The target, a DUF4398 domain-containing protein from Pseudomonas: MLQRLSVTLLVSSFALLAACATHVDSTSEASFSASMVAISQGLDLEQKAAFDRALTVVREAYGLDRARMAKALDGKDAEDVLDLAADIREKQDEAALAQAEKDQAAHLESSKANLAQYTEHCEALEAKRLAEDPDSRGPSRFEAHVCASADSYERTVDNLEEMTAQQYKDADKDTISQLKLD

The starting design, a 68-residue minibinder: MSSSERRVRRLLRALEALQEAINQIISYLLDQYFSDDSDSEEIEDALFFLMRLRARNQRAERRARRQA

This is the structural model for those sequences.
Amino acid sequence: MLQRLSVTLLVSSFALLAACATHVDSTSEASFSASMVAISQGLDLEQKAAFDRALTVVREAYGLDRARMAKALDGKDAEDVLDLAADIREKQDEAALAQAEKDQAAHLESSKANLAQYTEHCEALEAKRLAEDPDSRGPSRFEAHVCASADSYERTVDNLEEMTAQQYKDADKDTISQLKLD
Amino acid sequence: MSSSERRVRRLLRALEALQEAINQIISYLLDQYFSDDSDSEEIEDALFFLMRLRARNQRAERRARRQA
């Protein structure tokens, strides 16, 4: 009876501690680690994977500033941690999109400059060829290259003007001339 | 600033300097090409190489900026 009562008390105490530890406790490193384990043990496999991914997002956002991270996590349950990670991810995505807009604009300006230069040279090379040989039936390899480059930059400019910032962020920047946009 | 960030910024400065040098050589060779030069094929080959090098350098600049 005494041994069964002691085991029952231990199990009941552990269950109460597990239930009470449904939130992050940043009082100490030990309490933090213990509360993370307790939260994770209360989650099914799919929820645990989501919680671990959310913790990774939070850790990466705070970097070496562990004190600020611990303060931000303190008192949060699993759902609150998922919400915090979602808010961080949203802000990161907004910043990445803003950077992509800036990068797209710079790429467009550079491509317009290249288009203007290659178009001018393409036209000058054609004029020179026809002036030197009015019966010419086609461009040299060099003229063909310059004019094909002008055409490629024209497609690049057209695509960059049509693309959303999200499409630009996701695109292979080296093959924009080849994109088929709907 | 991390050592990785310093290396990327040094790379970007080097690529920008290379871009300017390539552009100056291309401009010079185009001026020679249009000024009635007996070595046109040699100038064309140099221009062809430099224009491809310039394009490769521009791609490298974009990749480096994404890492910054």
């Amino acid at each position: 009876m005494l041994q069964r009562l002691s085991v029952t008390l231990l199990v009941s105490s552990f269950a109460l501690l597990a239930a009470c530890a449904t939130h992050v406790d940043s009082t100490s490193e030990a309490s933090f680690s213990a509360s993370m384990v307790a939260i994770s043990q209360g989650l099914d496999l799919e929820q645990k994977a989501a919680f671990d991914r959310a913790l990774t997002v939070v850790r990466e956002a705070y970097g070496l500033d562990r004190a600020r991270m611990a303060k931000a996590l303190d008192g949060k349950d699993a759902e609150d941690v998922l919400d915090l990670a979602a808010d961080i991810r949203e802000k990161q995505d907004e910043a990445a999109l803003a950077q992509a807009e800036k990068d797209q604009a710079a790429h467009l300006e550079s491509s317009k400059a290249n288009l203007a230069q290659y178009t001018e040279h393409c036209e000058a090379l054609e004029a020179k060829r026809l002036a030197e040989d009015p019966d010419s039936r086609g461009p040299s390899r060099f003229e063909a290259h310059v004019c094909a480059s002008a055409d490629s930059y024209e497609r690049t400019v057209d695509n960059l003007e049509e693309m959303t910032a999200q499409q630009y962020k996701d695109a292979d920047k080296d093959t924009i001339s080849q994109l088929k946009l709907d | 600033m991390s050592s990785s960030e310093r290396r990327v910024r040094r790379l970007l400065r080097a690529l920008e300097a290379l871009q300017e040098a390539i552009n100056q050589i291309i401009s010079y060779l185009l001026d020679q090409y249009f000024s009635d030069d007996s070595d046109s094929e040699e100038i064309e080959d140099a221009l062809f190489f430099l224009m491809r090098l310039r394009a490769r350098n521009q791609r490298a600049e974009r990749r480096a900026r994404r890492q910054a």

The site lay mostly on the target's helices, and every residue numbered above 100 here belongs to the target. The binder's first helix rested against His121, Ala124, Leu125, Lys128 and Phe142. Its second helix ran from Phe142, His145 and Val146, past Gln117 and Tyr118, to His107 and the loop residue Asp174.

All structures and binding effects here are model predictions, and experiments might show something different. Each candidate was made from, and compared with, the best design up to that point, called the parent sequence.

## Candidate 1

Glu16→Gln changed a first-helix residue that had no lasting contact with the target. Predicted affinity increased relative to the parent sequence, and the mutation was carried forward.

Gln16 also stayed clear of the target. Elsewhere, the binder's Asp39 gained a salt bridge to Lys128 but came near the like-charged Glu132. Removing a negative charge may have suited this acidic target, although no contact at position 16 explained the gain.

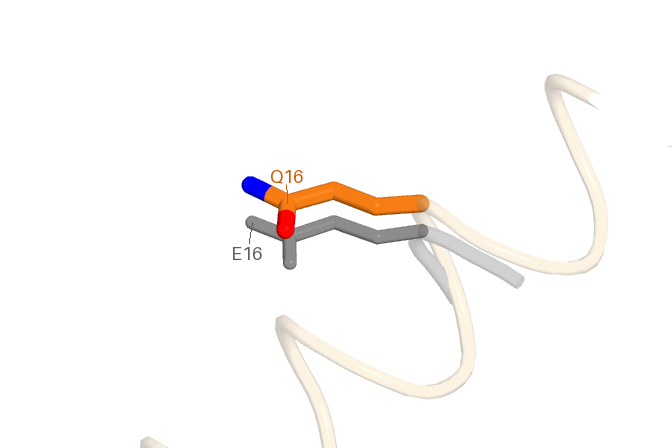
Glu16→Gln, with the old side chain gray and the new one orange; target residues, blue in these close-ups, are too distant to appear here. Here and below, any dashes link polar atoms that lie close in one sampled model; the text follows the consensus of the predictions, so the two can differ.

## Candidate 2

Phe34→Met replaced a first-helix ring that lay against Ala124, Leu125 and Lys128. Predicted affinity was compromised, so the parent sequence stayed.

Met34 kept all three partners. The binder's Leu30 and Phe48 gained contact with Phe142, while Tyr33 lost Lys128. With these neighbors, a slender, flexible chain may have covered the patch less well than a ring.

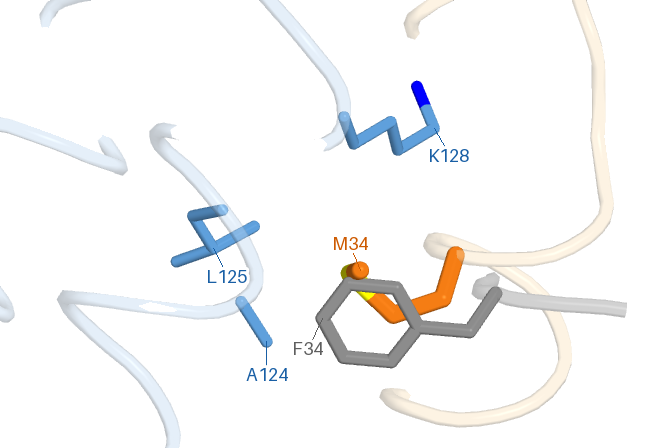
Phe34→Met beside the target's Ala124, Leu125 and Lys128.

## Candidate 3

Arg59→Gly removed a second-helix side chain that rested against Asp174. The prediction was a large setback.

Gly59 had no hold on the target. Glycine also destabilizes helices, so the cost could have come from the missing contact, the lost positive charge near an aspartate, or a looser helix.

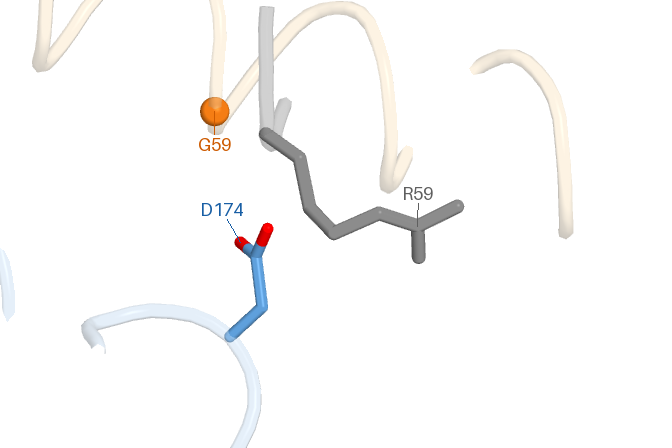
Arg59→Gly near the target's Asp174.

## Candidate 4

Arg54→Lys altered a second-helix residue that hydrogen-bonded to Gln117 and Tyr118. Modelled affinity decreased relative to the parent sequence.

Lys54 bonded to Asn114 and Gln117, letting go of Tyr118. Since the charge was conserved, the likely difference was geometry: arginine's broad guanidinium group reaches farther and offers more hydrogen-bond donors than lysine's single amine.

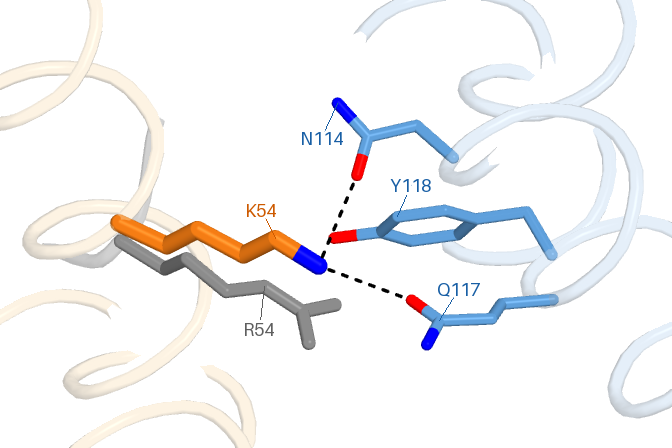
Arg54→Lys among the target's Asn114, Gln117 and Tyr118.

## Candidate 5

Leu47→Ala + Arg54→Lys + Arg63→Lys changed three second-helix residues. Leu47 had touched Phe142, Arg54 had bonded to Gln117 and Tyr118, and Arg63 had formed a salt bridge with Asp174. Predicted affinity was severely compromised.

Ala47 still touched Phe142, now joined by Leu30 and Phe48. Lys54 again traded Tyr118 for Asn114, and Lys63 lost the bridge. The drop exceeded that for Arg54→Lys alone, suggesting an added cost from the small alanine, the broken bridge or both.

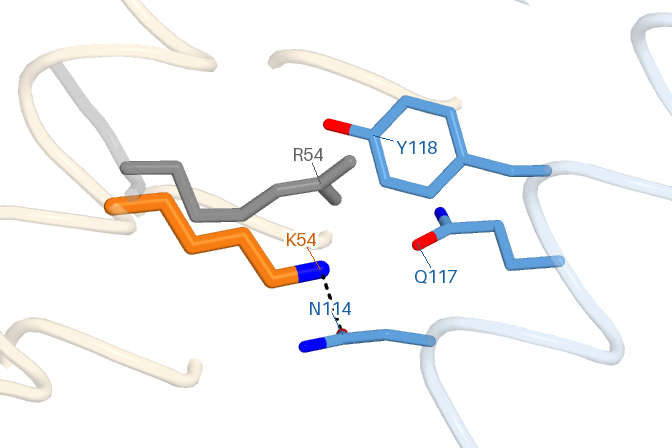
Arg54→Lys, one of this candidate's mutations, with the target's Asn114, Gln117 and Tyr118.

## Candidate 6

Phe34→Leu + Gln58→Ser + Arg62→Thr involved both helices. Phe34 had covered Ala124, Leu125 and Lys128, while Gln58 had hydrogen-bonded to Asn114 and Tyr153. Arg62 had leaned on and bonded to His107 and paired with Asp174. The computed result was a major setback.

The binder could not be placed reliably, so no new contacts could be read. Shortening side chains at both ends of the interface may have removed too much support, but no single mutation could be blamed.

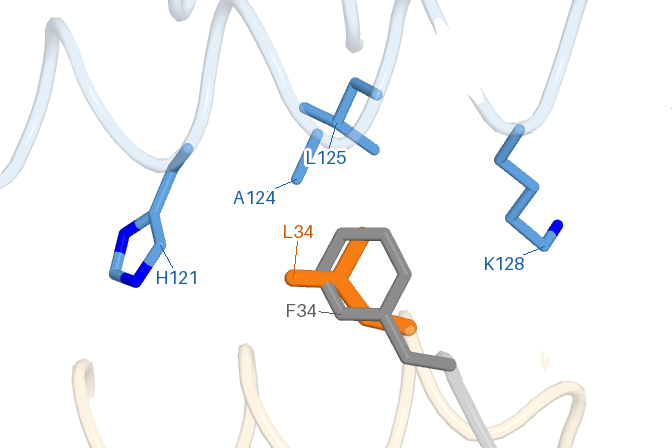
Phe34→Leu with the target's His121, Ala124, Leu125 and Lys128.

## Candidate 7

Arg63→Asp reversed the charge of a residue that formed a salt bridge with Asp174. Predicted affinity fell below that of the parent sequence.

Asp63 did not engage the target, and the binder's Met51 lost contact with Tyr118. An aspartate cannot pair with another aspartate, so giving up this parent's bridge plausibly caused the decline.

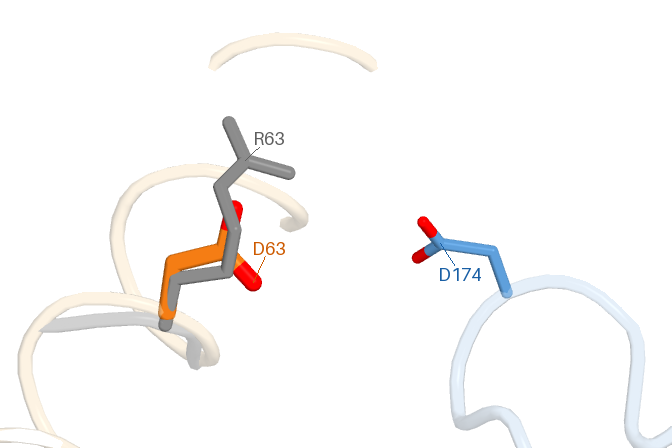
Arg63→Asp near the target's Asp174.

## Candidate 8

Leu30→Phe + Asp37→Pro + Met51→Phe altered both helices and the loop between them. Leu30 had touched His121, Asp37 had been free of the target, and Met51 had sat against Tyr118, Phe142 and Val146. Predicted affinity improved, and all three mutations entered the parent sequence.

Phe30 reached both His121 and Phe142, and Phe51 met Tyr118, His145 and Val146, while Pro37 stayed off the target. Phe48 gained Phe142, but Tyr33 and Asp39 lost Lys128, and Asp39 left Glu132. Larger rings may have filled this aromatic surface better, and proline may have stiffened the loop; their contributions were not separated.

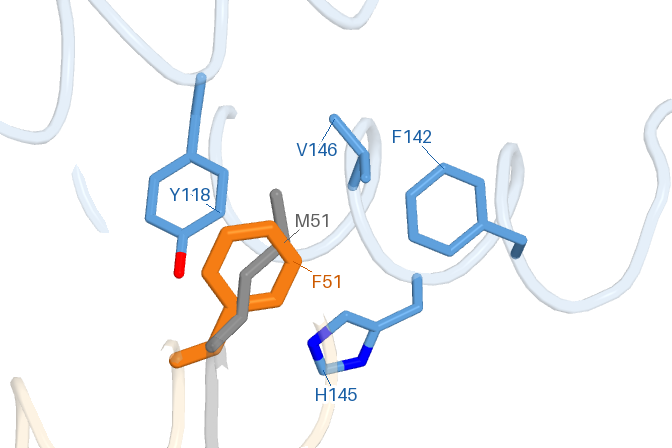
Met51→Phe among the target's Tyr118, Phe142, His145 and Val146.

## Candidate 9

Phe48→Met replaced a second-helix ring in contact with Phe142 and His145. The prediction was a setback.

Met48 retained both partners, so the contacts did not explain the loss. A flat ring may have fitted the two target rings somewhat better in this setting.

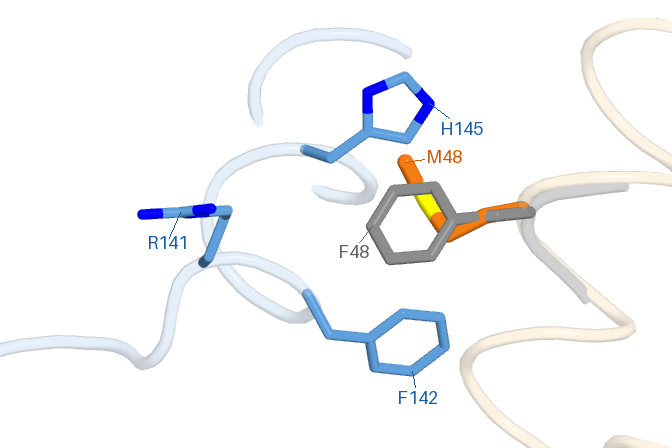
Phe48→Met beside the target's Arg141, Phe142 and His145.

## Candidate 10

Phe34→Met was tried on the updated parent sequence, where Phe34 still lay against Ala124, Leu125 and Lys128. Computed affinity increased, and the mutation was kept.

Met34 held the same partners, but the binder's Phe30 moved from Phe142 to Ala124 and Leu125. Positions 30 and 34 are about one helical turn apart, so methionine may have made room for the new ring at 30. That would explain why the same mutation had been unfavorable beside the smaller Leu30.

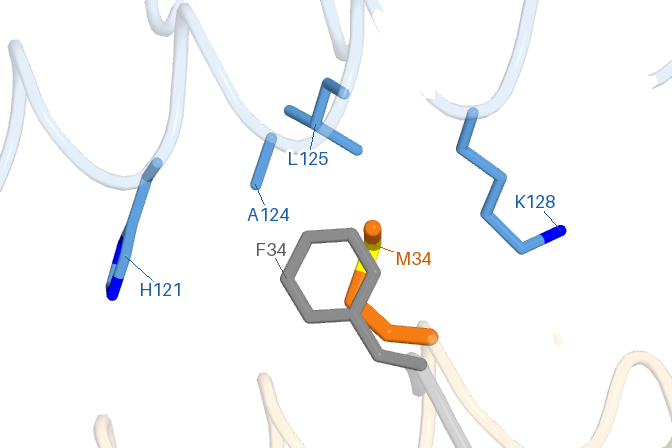
Phe34→Met with the target's His121, Ala124, Leu125 and Lys128.

## Candidate 11

Tyr33→Asn + Asp36→Ile + Arg62→Ile changed a ring touching Leu125 and Phe142, a loop residue with no target partner, and the arginine holding His107 and Asp174. Predicted affinity was compromised.

Asn33 and Ile36 made backbone hydrogen bonds with Lys128, Ile62 touched Lys173, and Arg54 settled against Tyr118. These gains apparently did not repay the combined loss of the tyrosine's packing and the arginine's polar bonds.

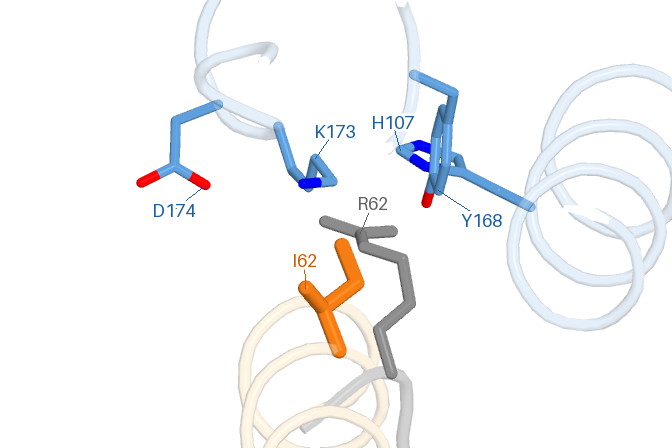
Arg62→Ile near the target's His107, Tyr168, Lys173 and Asp174.

## Candidate 12

Glu44→Asp shortened by one carbon a second-helix side chain that lay against Phe142. The modelled outcome was a large setback.

Asp44 still touched Phe142, and the binder's Asp45 gained a salt bridge to Arg141. However, Phe30 lost Ala124, Phe51 lost His145, and Arg62 lost its hydrogen bond to His107. Aspartate holds its charge closer to the backbone and suits helices less well, which may have disturbed the wider fit.

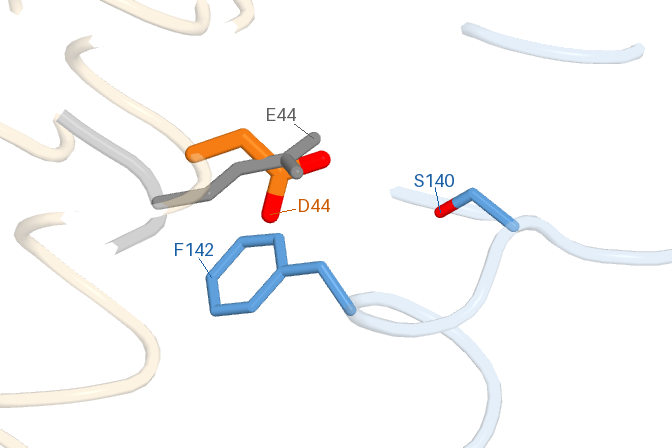
Glu44→Asp beside the target's Ser140 and Phe142.

## Candidate 13

Glu44→Lys reversed the charge of the same neighbor of Phe142. Predicted affinity roughly matched that of the parent sequence, which was retained.

Lys44 also lay against Phe142, and the binder's Ser27 gained a hydrogen bond to Gln117. Together with the aspartate result, this suggested that a long, helix-friendly side chain mattered more here than the sign of its charge.

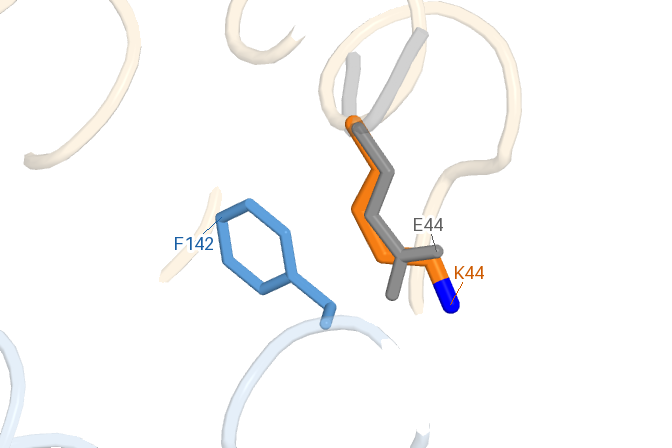
Glu44→Lys beside the target's Phe142.

## Candidate 14

Phe48→Tyr + Phe51→Met + Arg62→Leu all fell on the second helix. Phe48 had touched Phe142 and His145; Phe51 had met Tyr118, His145 and Val146; Arg62 had held His107 and Asp174. Affinity was predicted to be compromised.

Tyr48 kept only His145, and Met51 exchanged His145 for Phe142. Leu62 touched His107 but could form neither of arginine's polar bonds. Gln58 switched from Asn114 to Tyr153, and Arg54 leaned on Tyr118. Poorer ring packing or the lost bonds could each have contributed.

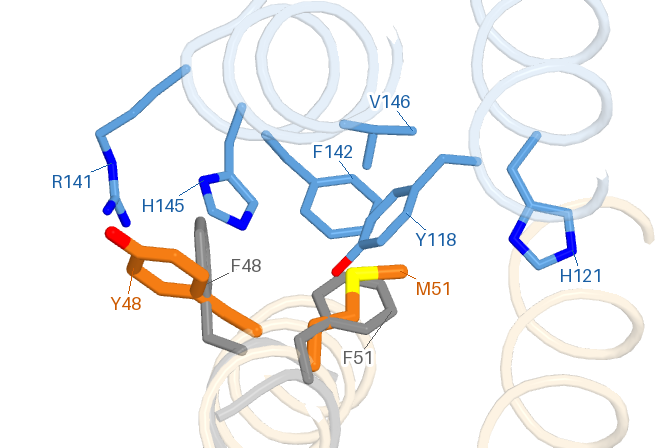
Phe51→Met and Phe48→Tyr with the target's Tyr118, Phe142, His145 and Val146.

## Candidate 15

Arg63→Asp was tested again, now in a parent sequence where Arg63 no longer engaged the target. The prediction was an essentially neutral change, and it was not adopted.

Asp63 had no partner either. Arg59 formed a salt bridge with Asp174 and Phe48 gained Arg141, while Arg62 lost its hydrogen bond to His107. Unlike in candidate 7, there was no bridge at position 63 to lose, which probably explained the tolerance.

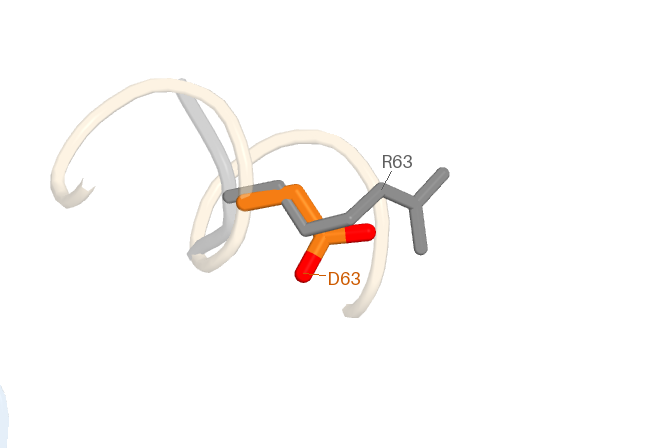
Arg63→Asp, with no target residue near enough to be drawn.

## Candidate 16

Tyr33→Val + Met34→Glu + Arg62→Lys replaced the tyrosine on Leu125 and Phe142, the methionine on Ala124, Leu125 and Lys128, and the arginine on His107 and Asp174. Predicted affinity decreased sharply.

The binder shifted on the target. Val33 and Asp36 made backbone hydrogen bonds with Lys128, Glu34 bonded to His121 while touching Ala124 and Leu125, and Lys62 kept only Asp174. Phe30 left Ala124 and Leu125 for Phe142 and Val146, and Phe51 lost Tyr118. A charge on the nonpolar patch, a missing ring and the release of His107 may together have unseated the binder.

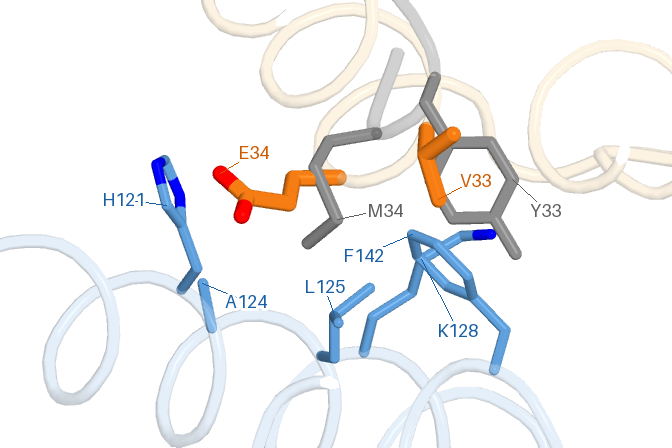
Met34→Glu and Tyr33→Val with the target's His121, Ala124, Leu125, Lys128 and Phe142.

## Candidate 17

Phe48→Met was revisited with Met34 in place and Phe48 still touching Phe142 and His145. Predicted affinity was about unaltered, and the parent sequence stood.

Met48 kept both partners, although Phe51 lost His145. The contacts did not show why this mutation was tolerated here and unfavorable in candidate 9, but any advantage of the ring seemed to depend on its setting.

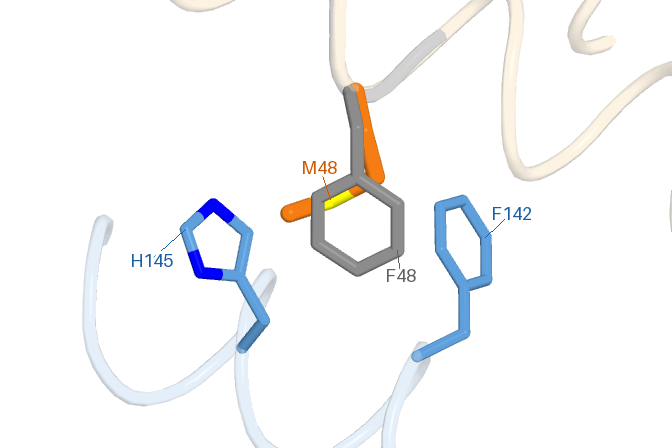
Phe48→Met beside the target's Phe142 and His145.

## The final design

The best design overall was candidate 10: MSSSERRVRRLLRALQALQEAINQIISYLFDQYMSDPSDSEEIEDALFFLFRLRARNQRAERRARRQA

It carried Glu16→Gln + Leu30→Phe + Phe34→Met + Asp37→Pro + Met51→Phe. Its interface was modelled with confidence, and it was predicted to bind far better than the starting design.

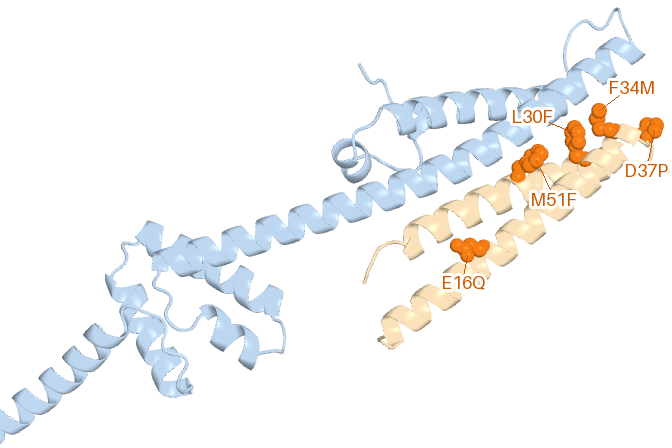
The final complex, with the target pale blue, the binder pale orange and the side chains that differ from the start as orange spheres.

## What this target wants

The predictions favored broad nonpolar coverage from both binder helices. Phe30, Tyr33 and Met34 covered the surface from His121 to Lys128, with methionine preferred at 34 only once Phe30 and its companion mutations were present. Leu47, Phe48 and Phe51 met the cluster of Tyr118, Phe142, His145 and Val146. Phenylalanine was the more dependable choice at 48, and position 44 favored a long side chain of either charge.

Farther along, the predictions favored long polar side chains: Arg54 for Gln117 and Tyr118, Gln58 for Asn114, Arg59 for Asp174, and Arg62 for His107 and Asp174. Position 63 mattered only while it bridged to Asp174. Support for the residues at 30, 33, 47, 51, 58 and 62 was less direct, since none was changed alone.

The predictions argued against aspartate at 44, lysine at 54 and glycine at 59, and against combinations that gave up Tyr33 or Arg62 or put a charge at 34.